The target is a nuclear transport factor 2 family protein from Alphaproteobacteria.

Target sequence: MVLERWHNFVKTKDASILDSLISEDAVFYSPVVHTPQRGDKITKTYLKAAAEVLFGNSFKYINEIHKDNHAICEFECKLDNIYINGIDIISWDNNKIITFKVMVRPLKGMLLLKDKMASILVNK

Starting minibinder: SEERLAQLNLFMFIALSDLEARFGAEFDDEDTRVHREVIEAAEAVAEAPNLDGMPEELLGVVRRGRARANHPEFQELLDDFIGRLERFIQ

Structure prediction before any mutation:
Amino acid sequence: MVLERWHNFVKTKDASILDSLISEDAVFYSPVVHTPQRGDKITKTYLKAAAEVLFGNSFKYINEIHKDNHAICEFECKLDNIYINGIDIISWDNNKIITFKVMVRPLKGMLLLKDKMASILVNK
Amino acid sequence: SEERLAQLNLFMFIALSDLEARFGAEFDDEDTRVHREVIEAAEAVAEAPNLDGMPEELLGVVRRGRARANHPEFQELLDDFIGRLERFIQ
Repeated sequence: MVLERWHNFVKTKDASILDSLISEDAVFYSPVVHTPQRGDKITKTYLKAAAEVLFGNSFKYINEIHKDNHAICEFECKLDNIYINGIDIISWDNNKIITFKVMVRPLKGMLLLKDKMASILVNK
Repeated sequence: SEERLAQLNLFMFIALSDLEARFGAEFDDEDTRVHREVIEAAEAVAEAPNLDGMPEELLGVVRRGRARANHPEFQELLDDFIGRLERFIQ
């Protein structure tokens, strides 16, 4: 099941899971960048970076609602003691993720997340 | 490598979005046009089935944009992109 495989990636941070999970035609909707980011390469790059920034010890999903081929997964975590609350809106087809949209609150948390993401992408 | 280029590409998207949010009201028409052109070039790299010549094309777009941009914060960001793209290509 797609959602179960996604949770396994969140738990393990094993990038090889993304290779089989993300559609070649996936579209990523960032909480920061207005323009949809199209393709499996940019989508996997974002998700791997997000795993390094967000999926530490404080990260947890607190609510999940799914129907058919869509899920809304609400999460919480802390970065540098700053609270972050967000949702992942995920859809799939043929057992592969085709859309992944992230929304985040509050503003202070979103701005810190943006800075952490930008930093990790250029320090590798 | 393809992964390093994708990382740099995503960094550029984030940085351009942040710049526009902070300084976009100060952009003249040329700054707005350059901002759009750089984003479009970065999108083309992200969507390409193969990357032959794409880093060099993106660098060309950024360099031409740098010559046209008027906003000092935008100019600084474009100089940073140029340096990073040059190091990537080397």

Every structure and outcome here comes from computational prediction rather than measurement.

With Phe11→Met, the binder is predicted to hold the target far less firmly than the starting design does. Phe11, on the binder's first helix, rests against target Ala118 and Val122. The variant has no reliable modelled placement, so we can only infer that a flexible methionine replaces the broad, rigid ring poorly.

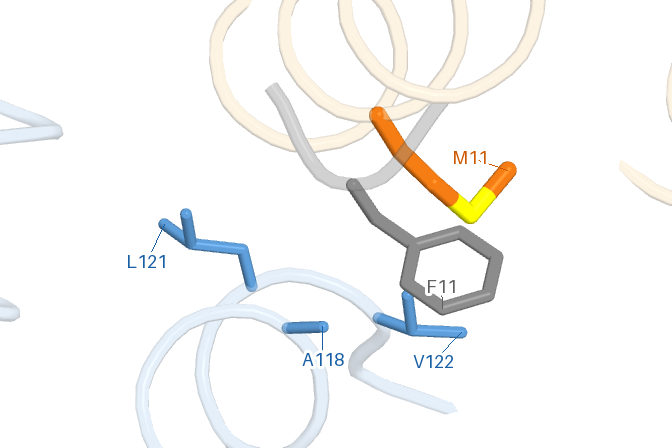
Phe11→Met beside target Ala118, Leu121 and Val122, with the old side chain gray, the new one orange and target residues blue. Here and below, any dashes link polar atoms that lie close in one sampled model; the text goes by what most predictions agree on, which may be fewer bonds.

Following Ala48→Pro, the binder is expected to bind far less tightly. Ala48 lies in a binder loop and only grazes target Lys41, and the variant cannot be placed with confidence. Proline restricts the backbone and removes its amide hydrogen, so it may distort the loop.

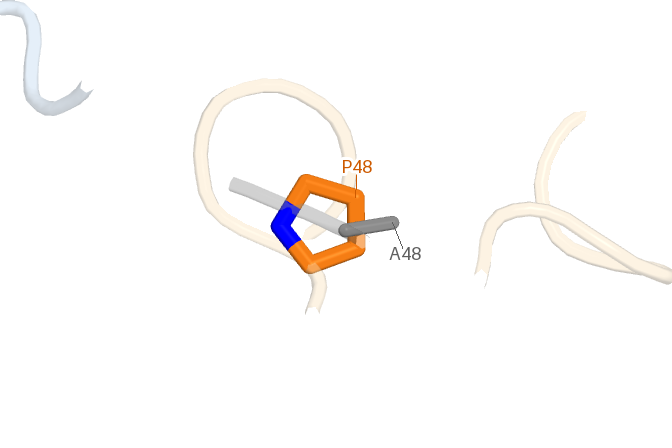
Ala48→Pro, with no target residue close enough to draw.

Ala6→Met versus the running best gives a large predicted advantage to the variant. On the first helix, alanine touches only target Thr45, whereas methionine also reaches Lys41 and Ile42, probably burying more nonpolar surface. Binder Arg4 and Ser17 gain hydrogen bonds to the target backbone at Lys124 and Val32, respectively, though binder Leu10 and Ile14 lose some packing. Met6 is carried forward.

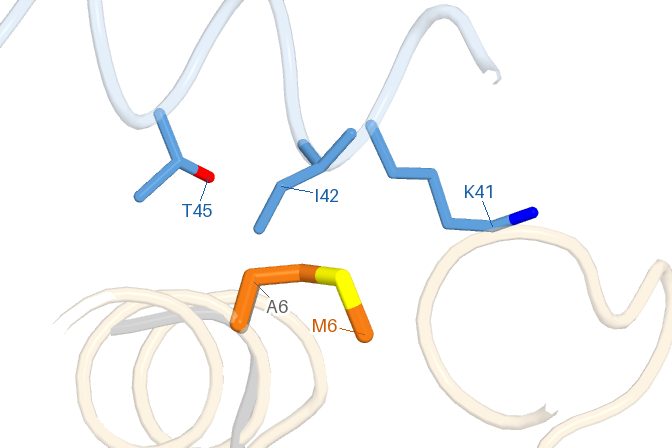
Ala6→Met beside target Lys41, Ile42 and Thr45.

As for Ile14→Leu/Ser17→Thr, the modelled binding is looser. Further along the first helix, position 14 trades target Lys114 for Val32, Val33, Met117 and Ala118. Binder Thr17 touches target Val32 and Val33 but lacks serine's hydrogen bond, and the bond from binder Arg4 also goes. These losses may outweigh the added packing, but neither swap is tested alone.

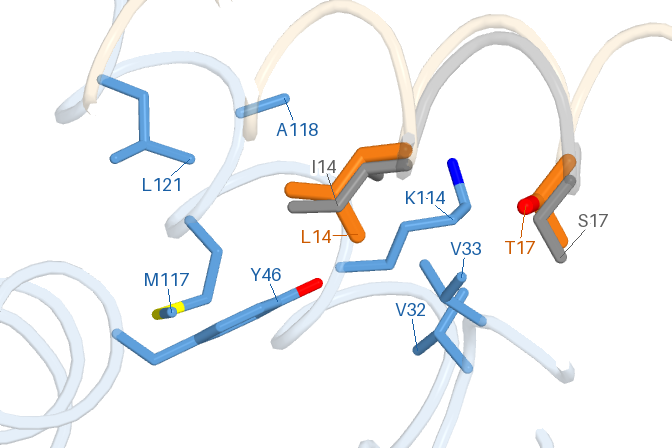
Ile14→Leu/Ser17→Thr amid target residues including Val32, Val33, Lys114, Met117 and Ala118.

When introduced into the running best, Phe11→Leu greatly impairs predicted binding. Leucine loses the ring's contacts with target Ala118 and Val122 and finds no lasting replacement. The binder shifts, and its Glu3 loses a salt bridge to target Lys48. Hydrophobicity alone seems insufficient at position 11, where the ring's reach and shape probably matter.

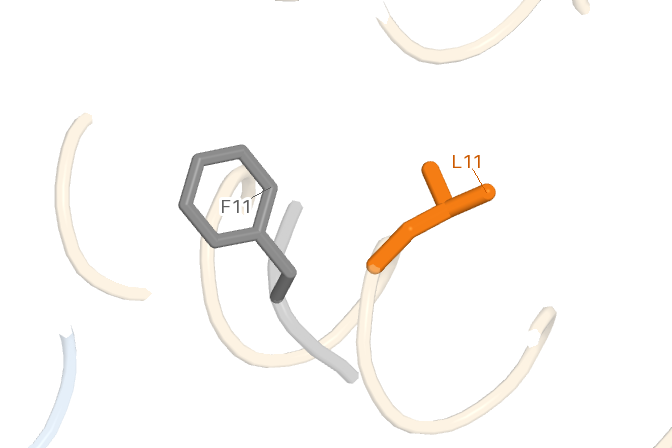
Phe11→Leu, with the old binder laid onto the new pose and no target residue near enough to draw.

With Glu3→Phe/Asp18→Met, the prediction is that the binder may well bind far less avidly. These acidic residues, toward opposite ends of the first helix, form salt bridges with target Lys48 and Lys114, respectively. Nonpolar replacements cannot pair with those charges, which could explain why no dependable binding arrangement emerges, though the cost of each swap is unknown.

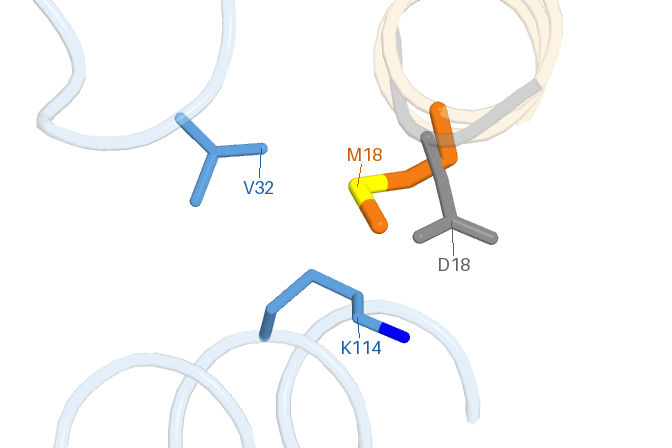
Asp18→Met beside target Val32 and Lys114.

With Asp29→Glu, the binder is computed to hold the target about as firmly. This second-helix position keeps its charge and makes no sustained target contact in either form. Binder Arg4 loses its hydrogen bond to target Lys124 at no evident cost. The running best keeps Asp29.

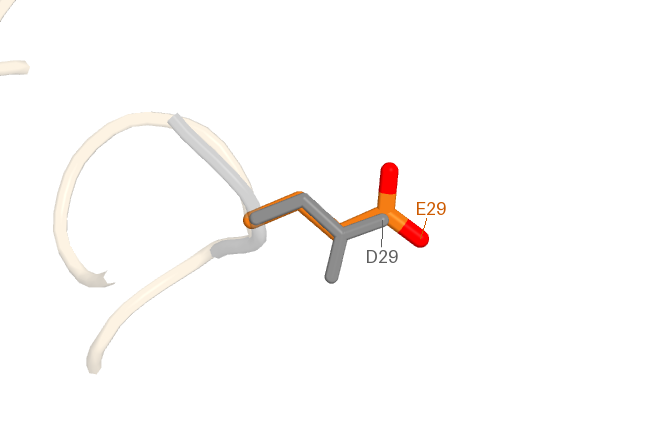
Asp29→Glu, with no target residue within drawing range.

Following Leu10→Tyr, the binder is expected to bind much less tightly. Leu10, midway along the first helix, lies against target Thr45, Tyr46 and Leu121. Tyrosine exchanges Thr45 for target Met117, and binder Ile14 gains packing, so the contacts alone do not explain the drop. Perhaps a large ring with a polar hydroxyl is awkward to bury here.

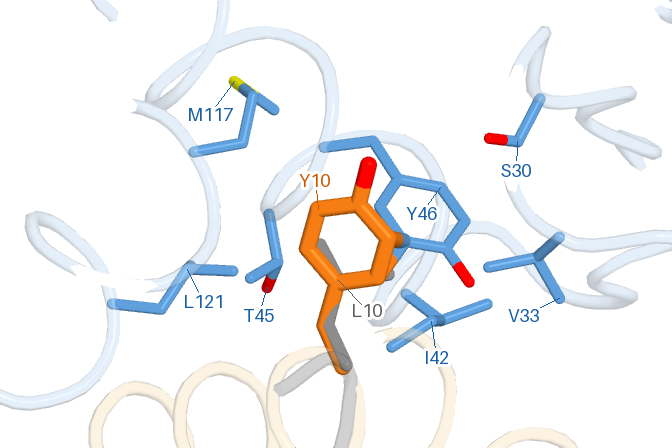
Leu10→Tyr amid target residues including Thr45, Tyr46, Met117 and Leu121.

Glu47→Gln versus the running best is a predicted tie. Both side chains lean from the second helix onto target Arg38, suggesting that this contact depends little on a negative charge. Glu47 stays in the binder.

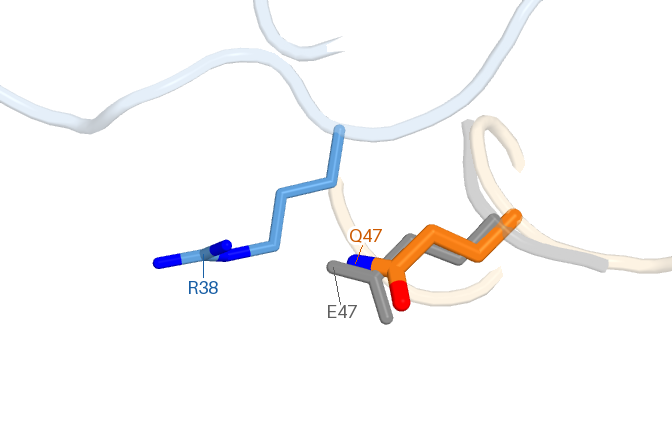
Glu47→Gln beside target Arg38.

As for Leu10→Ala, the modelled binding is far tighter. Alanine gives up target Thr45 but retains Tyr46 and Leu121. Meanwhile, binder Ile14 leaves target Lys114 for Tyr46, Met117 and Ala118, and binder Glu2 and Arg4 lose contacts. A small side chain may let the helix settle more comfortably against the target, which would also fit the result with tyrosine. Ala10 joins Met6 in the running best.

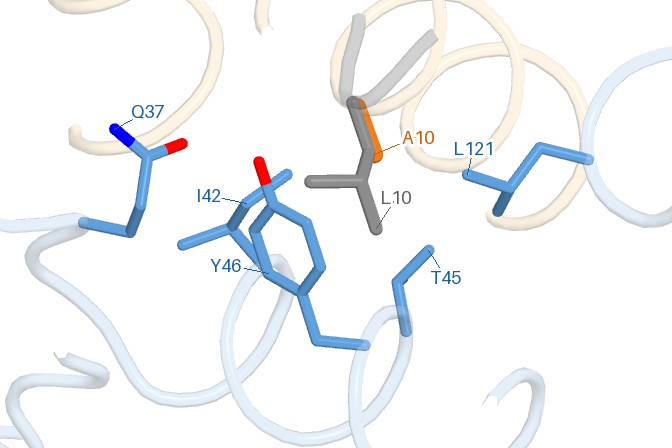
Leu10→Ala beside target Gln37, Ile42, Thr45, Tyr46 and Leu121.

When introduced together, Ala10→Ile/Ala48→Trp severely impair predicted binding. Binder Ile10 keeps target Leu121 but loses Tyr46. In the binder loop, Ala48 by now makes a backbone hydrogen bond to target Lys41, whereas Trp48 rests on target Arg38 instead. The binder shifts, and its Glu3, Met6 and Gln7 lose contacts. Added bulk at either site could be responsible.

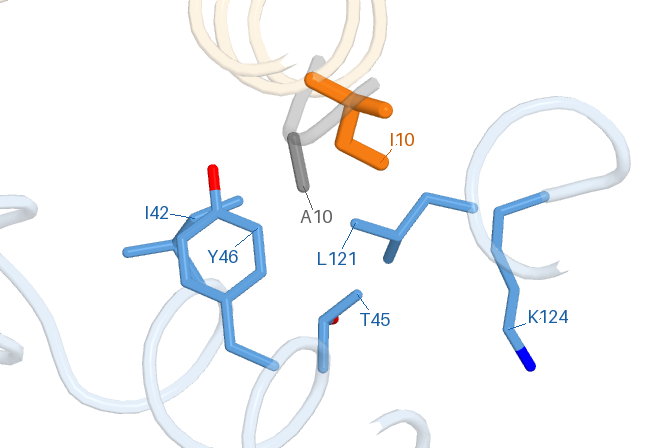
Ala10→Ile beside target Ile42, Thr45, Tyr46, Leu121 and Lys124.

With Phe11→Met/Ser17→Val, the binder may well bind far less avidly, according to the prediction. Methionine keeps target Val122 but loses Ala118, while valine keeps target Val33 but loses Val32. Binder Ile14 also moves off target Tyr46, and binder Arg22 comes near the like charge of target Lys114. The earlier single swaps make loss of the phenylalanine a likely cause, although valine may contribute.

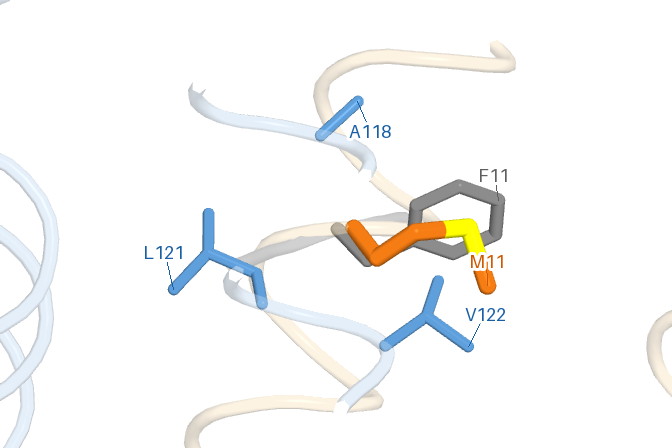
Phe11→Met beside target Ala118, Leu121 and Val122.

With Phe13→Met/Arg84→His, the binder is predicted to hold the target more firmly. Met13, on the first helix, keeps target Val33 and releases Gln37. His84, on the fourth helix, meets target Val122 as arginine does. Elsewhere, binder Phe11 gains target Leu121 and binder Glu43 forms a hydrogen bond to target Thr35, while binder Ile14 loses target Ala118. The benefit may lie in these indirect adjustments and cannot be assigned to either swap. Both are carried forward.

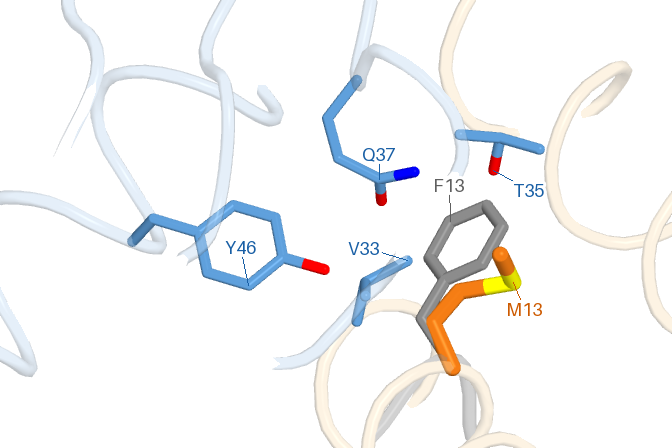
Phe13→Met beside target Val33, Thr35, Gln37 and Tyr46.

Following Glu3→Asp, the binder is expected to bind about as tightly as the running best. The shorter acid merely brushes target Lys48 instead of forming a salt bridge, and binder Gln7 loses target Thr45. That bridge therefore seems dispensable, at least while the charge remains. Glu3 is retained.

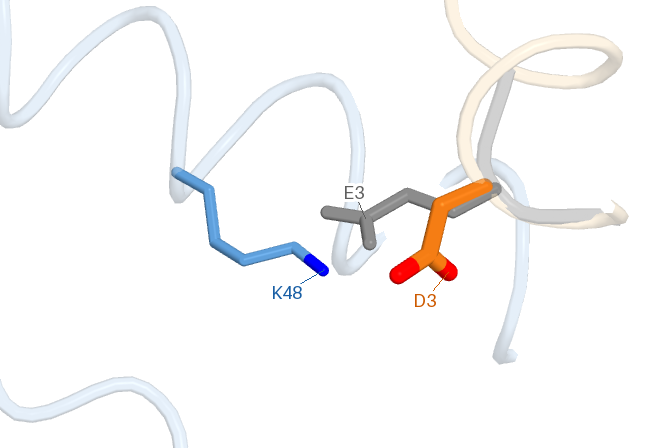
Glu3→Asp beside target Lys48.

Arg4→Ile/Ile14→Tyr versus the running best leaves the predicted advantage with the running best. Arg4, early in the first helix, now hydrogen-bonds to the target backbone at Leu121 and Val122, which an isoleucine side chain cannot do. Binder Tyr14 keeps target Tyr46 and adds Val32, Val33, Lys114, Met117, Ala118 and Leu121. Lost hydrogen bonds or crowding by the ring could outweigh that wider contact.

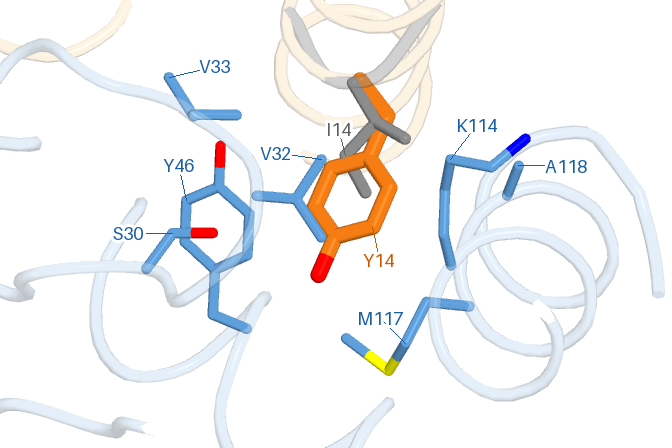
Ile14→Tyr amid target residues including Val32, Val33, Tyr46, Lys114 and Met117.

As for Leu8→Trp/Met13→Tyr, the modelled binding is much looser. On the first helix, Leu8 only skims target Leu121, whereas tryptophan lies against target Val122. Binder Tyr13 keeps target Val33 and regains Gln37, and the hydrogen bond from binder Glu43 to target Thr35 gives way to simple packing. The rings may disturb the fit, but the contacts do not clearly explain so large a loss.

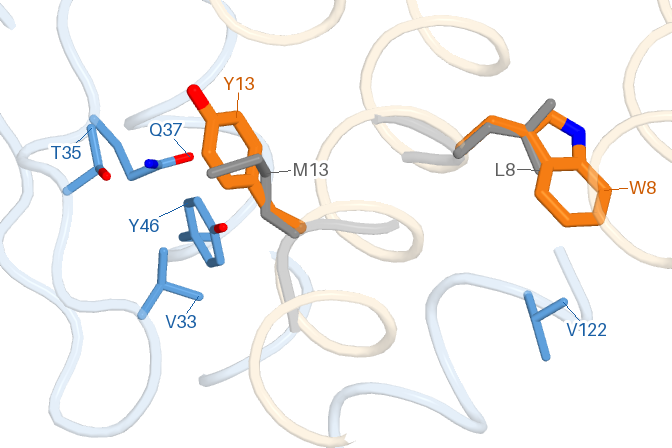
Leu8→Trp/Met13→Tyr beside target Val33, Thr35, Gln37, Tyr46 and Val122.

When introduced into the running best, Ile39→Ala has essentially no effect on predicted binding. Neither side chain at this second-helix position stays in touch with the target, which probably explains the tie. The swap is not kept.

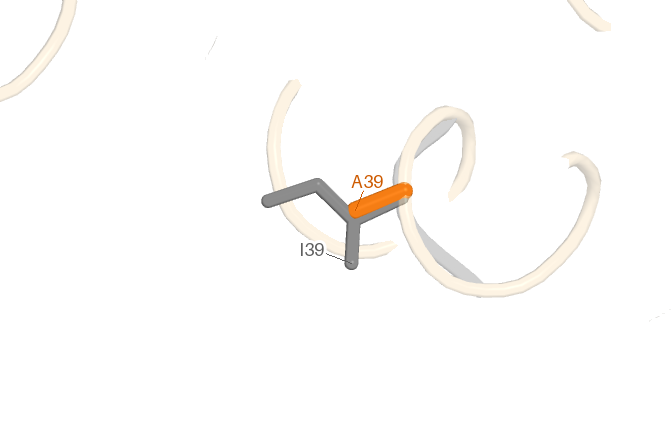
Ile39→Ala, with no target residue close enough to show.

The best design overall carries Ala6→Met/Leu10→Ala/Phe13→Met/Arg84→His. It is predicted to bind far better than the start, with a confidently modelled interface.

Final sequence: SEERLMQLNAFMMIALSDLEARFGAEFDDEDTRVHREVIEAAEAVAEAPNLDGMPEELLGVVRRGRARANHPEFQELLDDFIGHLERFIQ

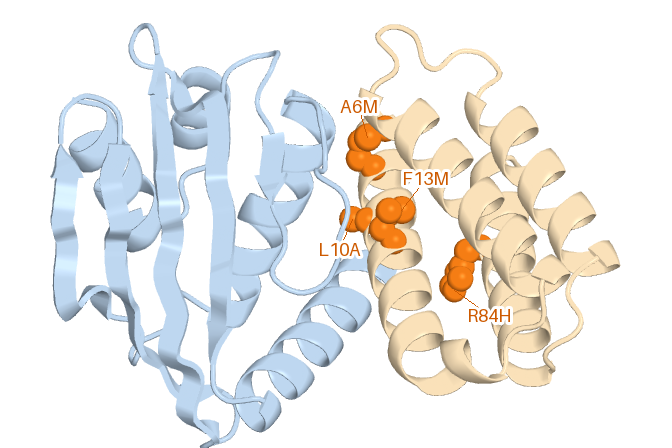
The whole final complex, with the target pale blue, the binder pale orange and side chains that differ from the start as orange spheres.

For this target, the predictions favor an interface carried mainly by the binder's first helix, with side-chain size matched to each site. Single swaps give the clearest preferences: a long, flexible methionine at position 6 against target Lys41, Ile42 and Thr45, a small alanine at 10 against target Tyr46 and Leu121, and phenylalanine at 11 against target Ala118, Leu121 and Val122.

Paired swaps give less certain support to binder Met13, Ile14, Ser17 and His84 for packing, Arg4 for hydrogen bonds to the target backbone, and Asp18 for its salt bridge to target Lys114. Binder positions 3, 29, 39 and 47 tolerate the single swaps tried.

The predictions disfavor bulk at binder position 10, loss of the ring at 11 and proline at 48. They also count against making positions 3 and 18 both nonpolar, or 8 and 13 both aromatic. Touching more target residues is no guarantee of tighter predicted binding, since how comfortably each side chain fits appears to matter more.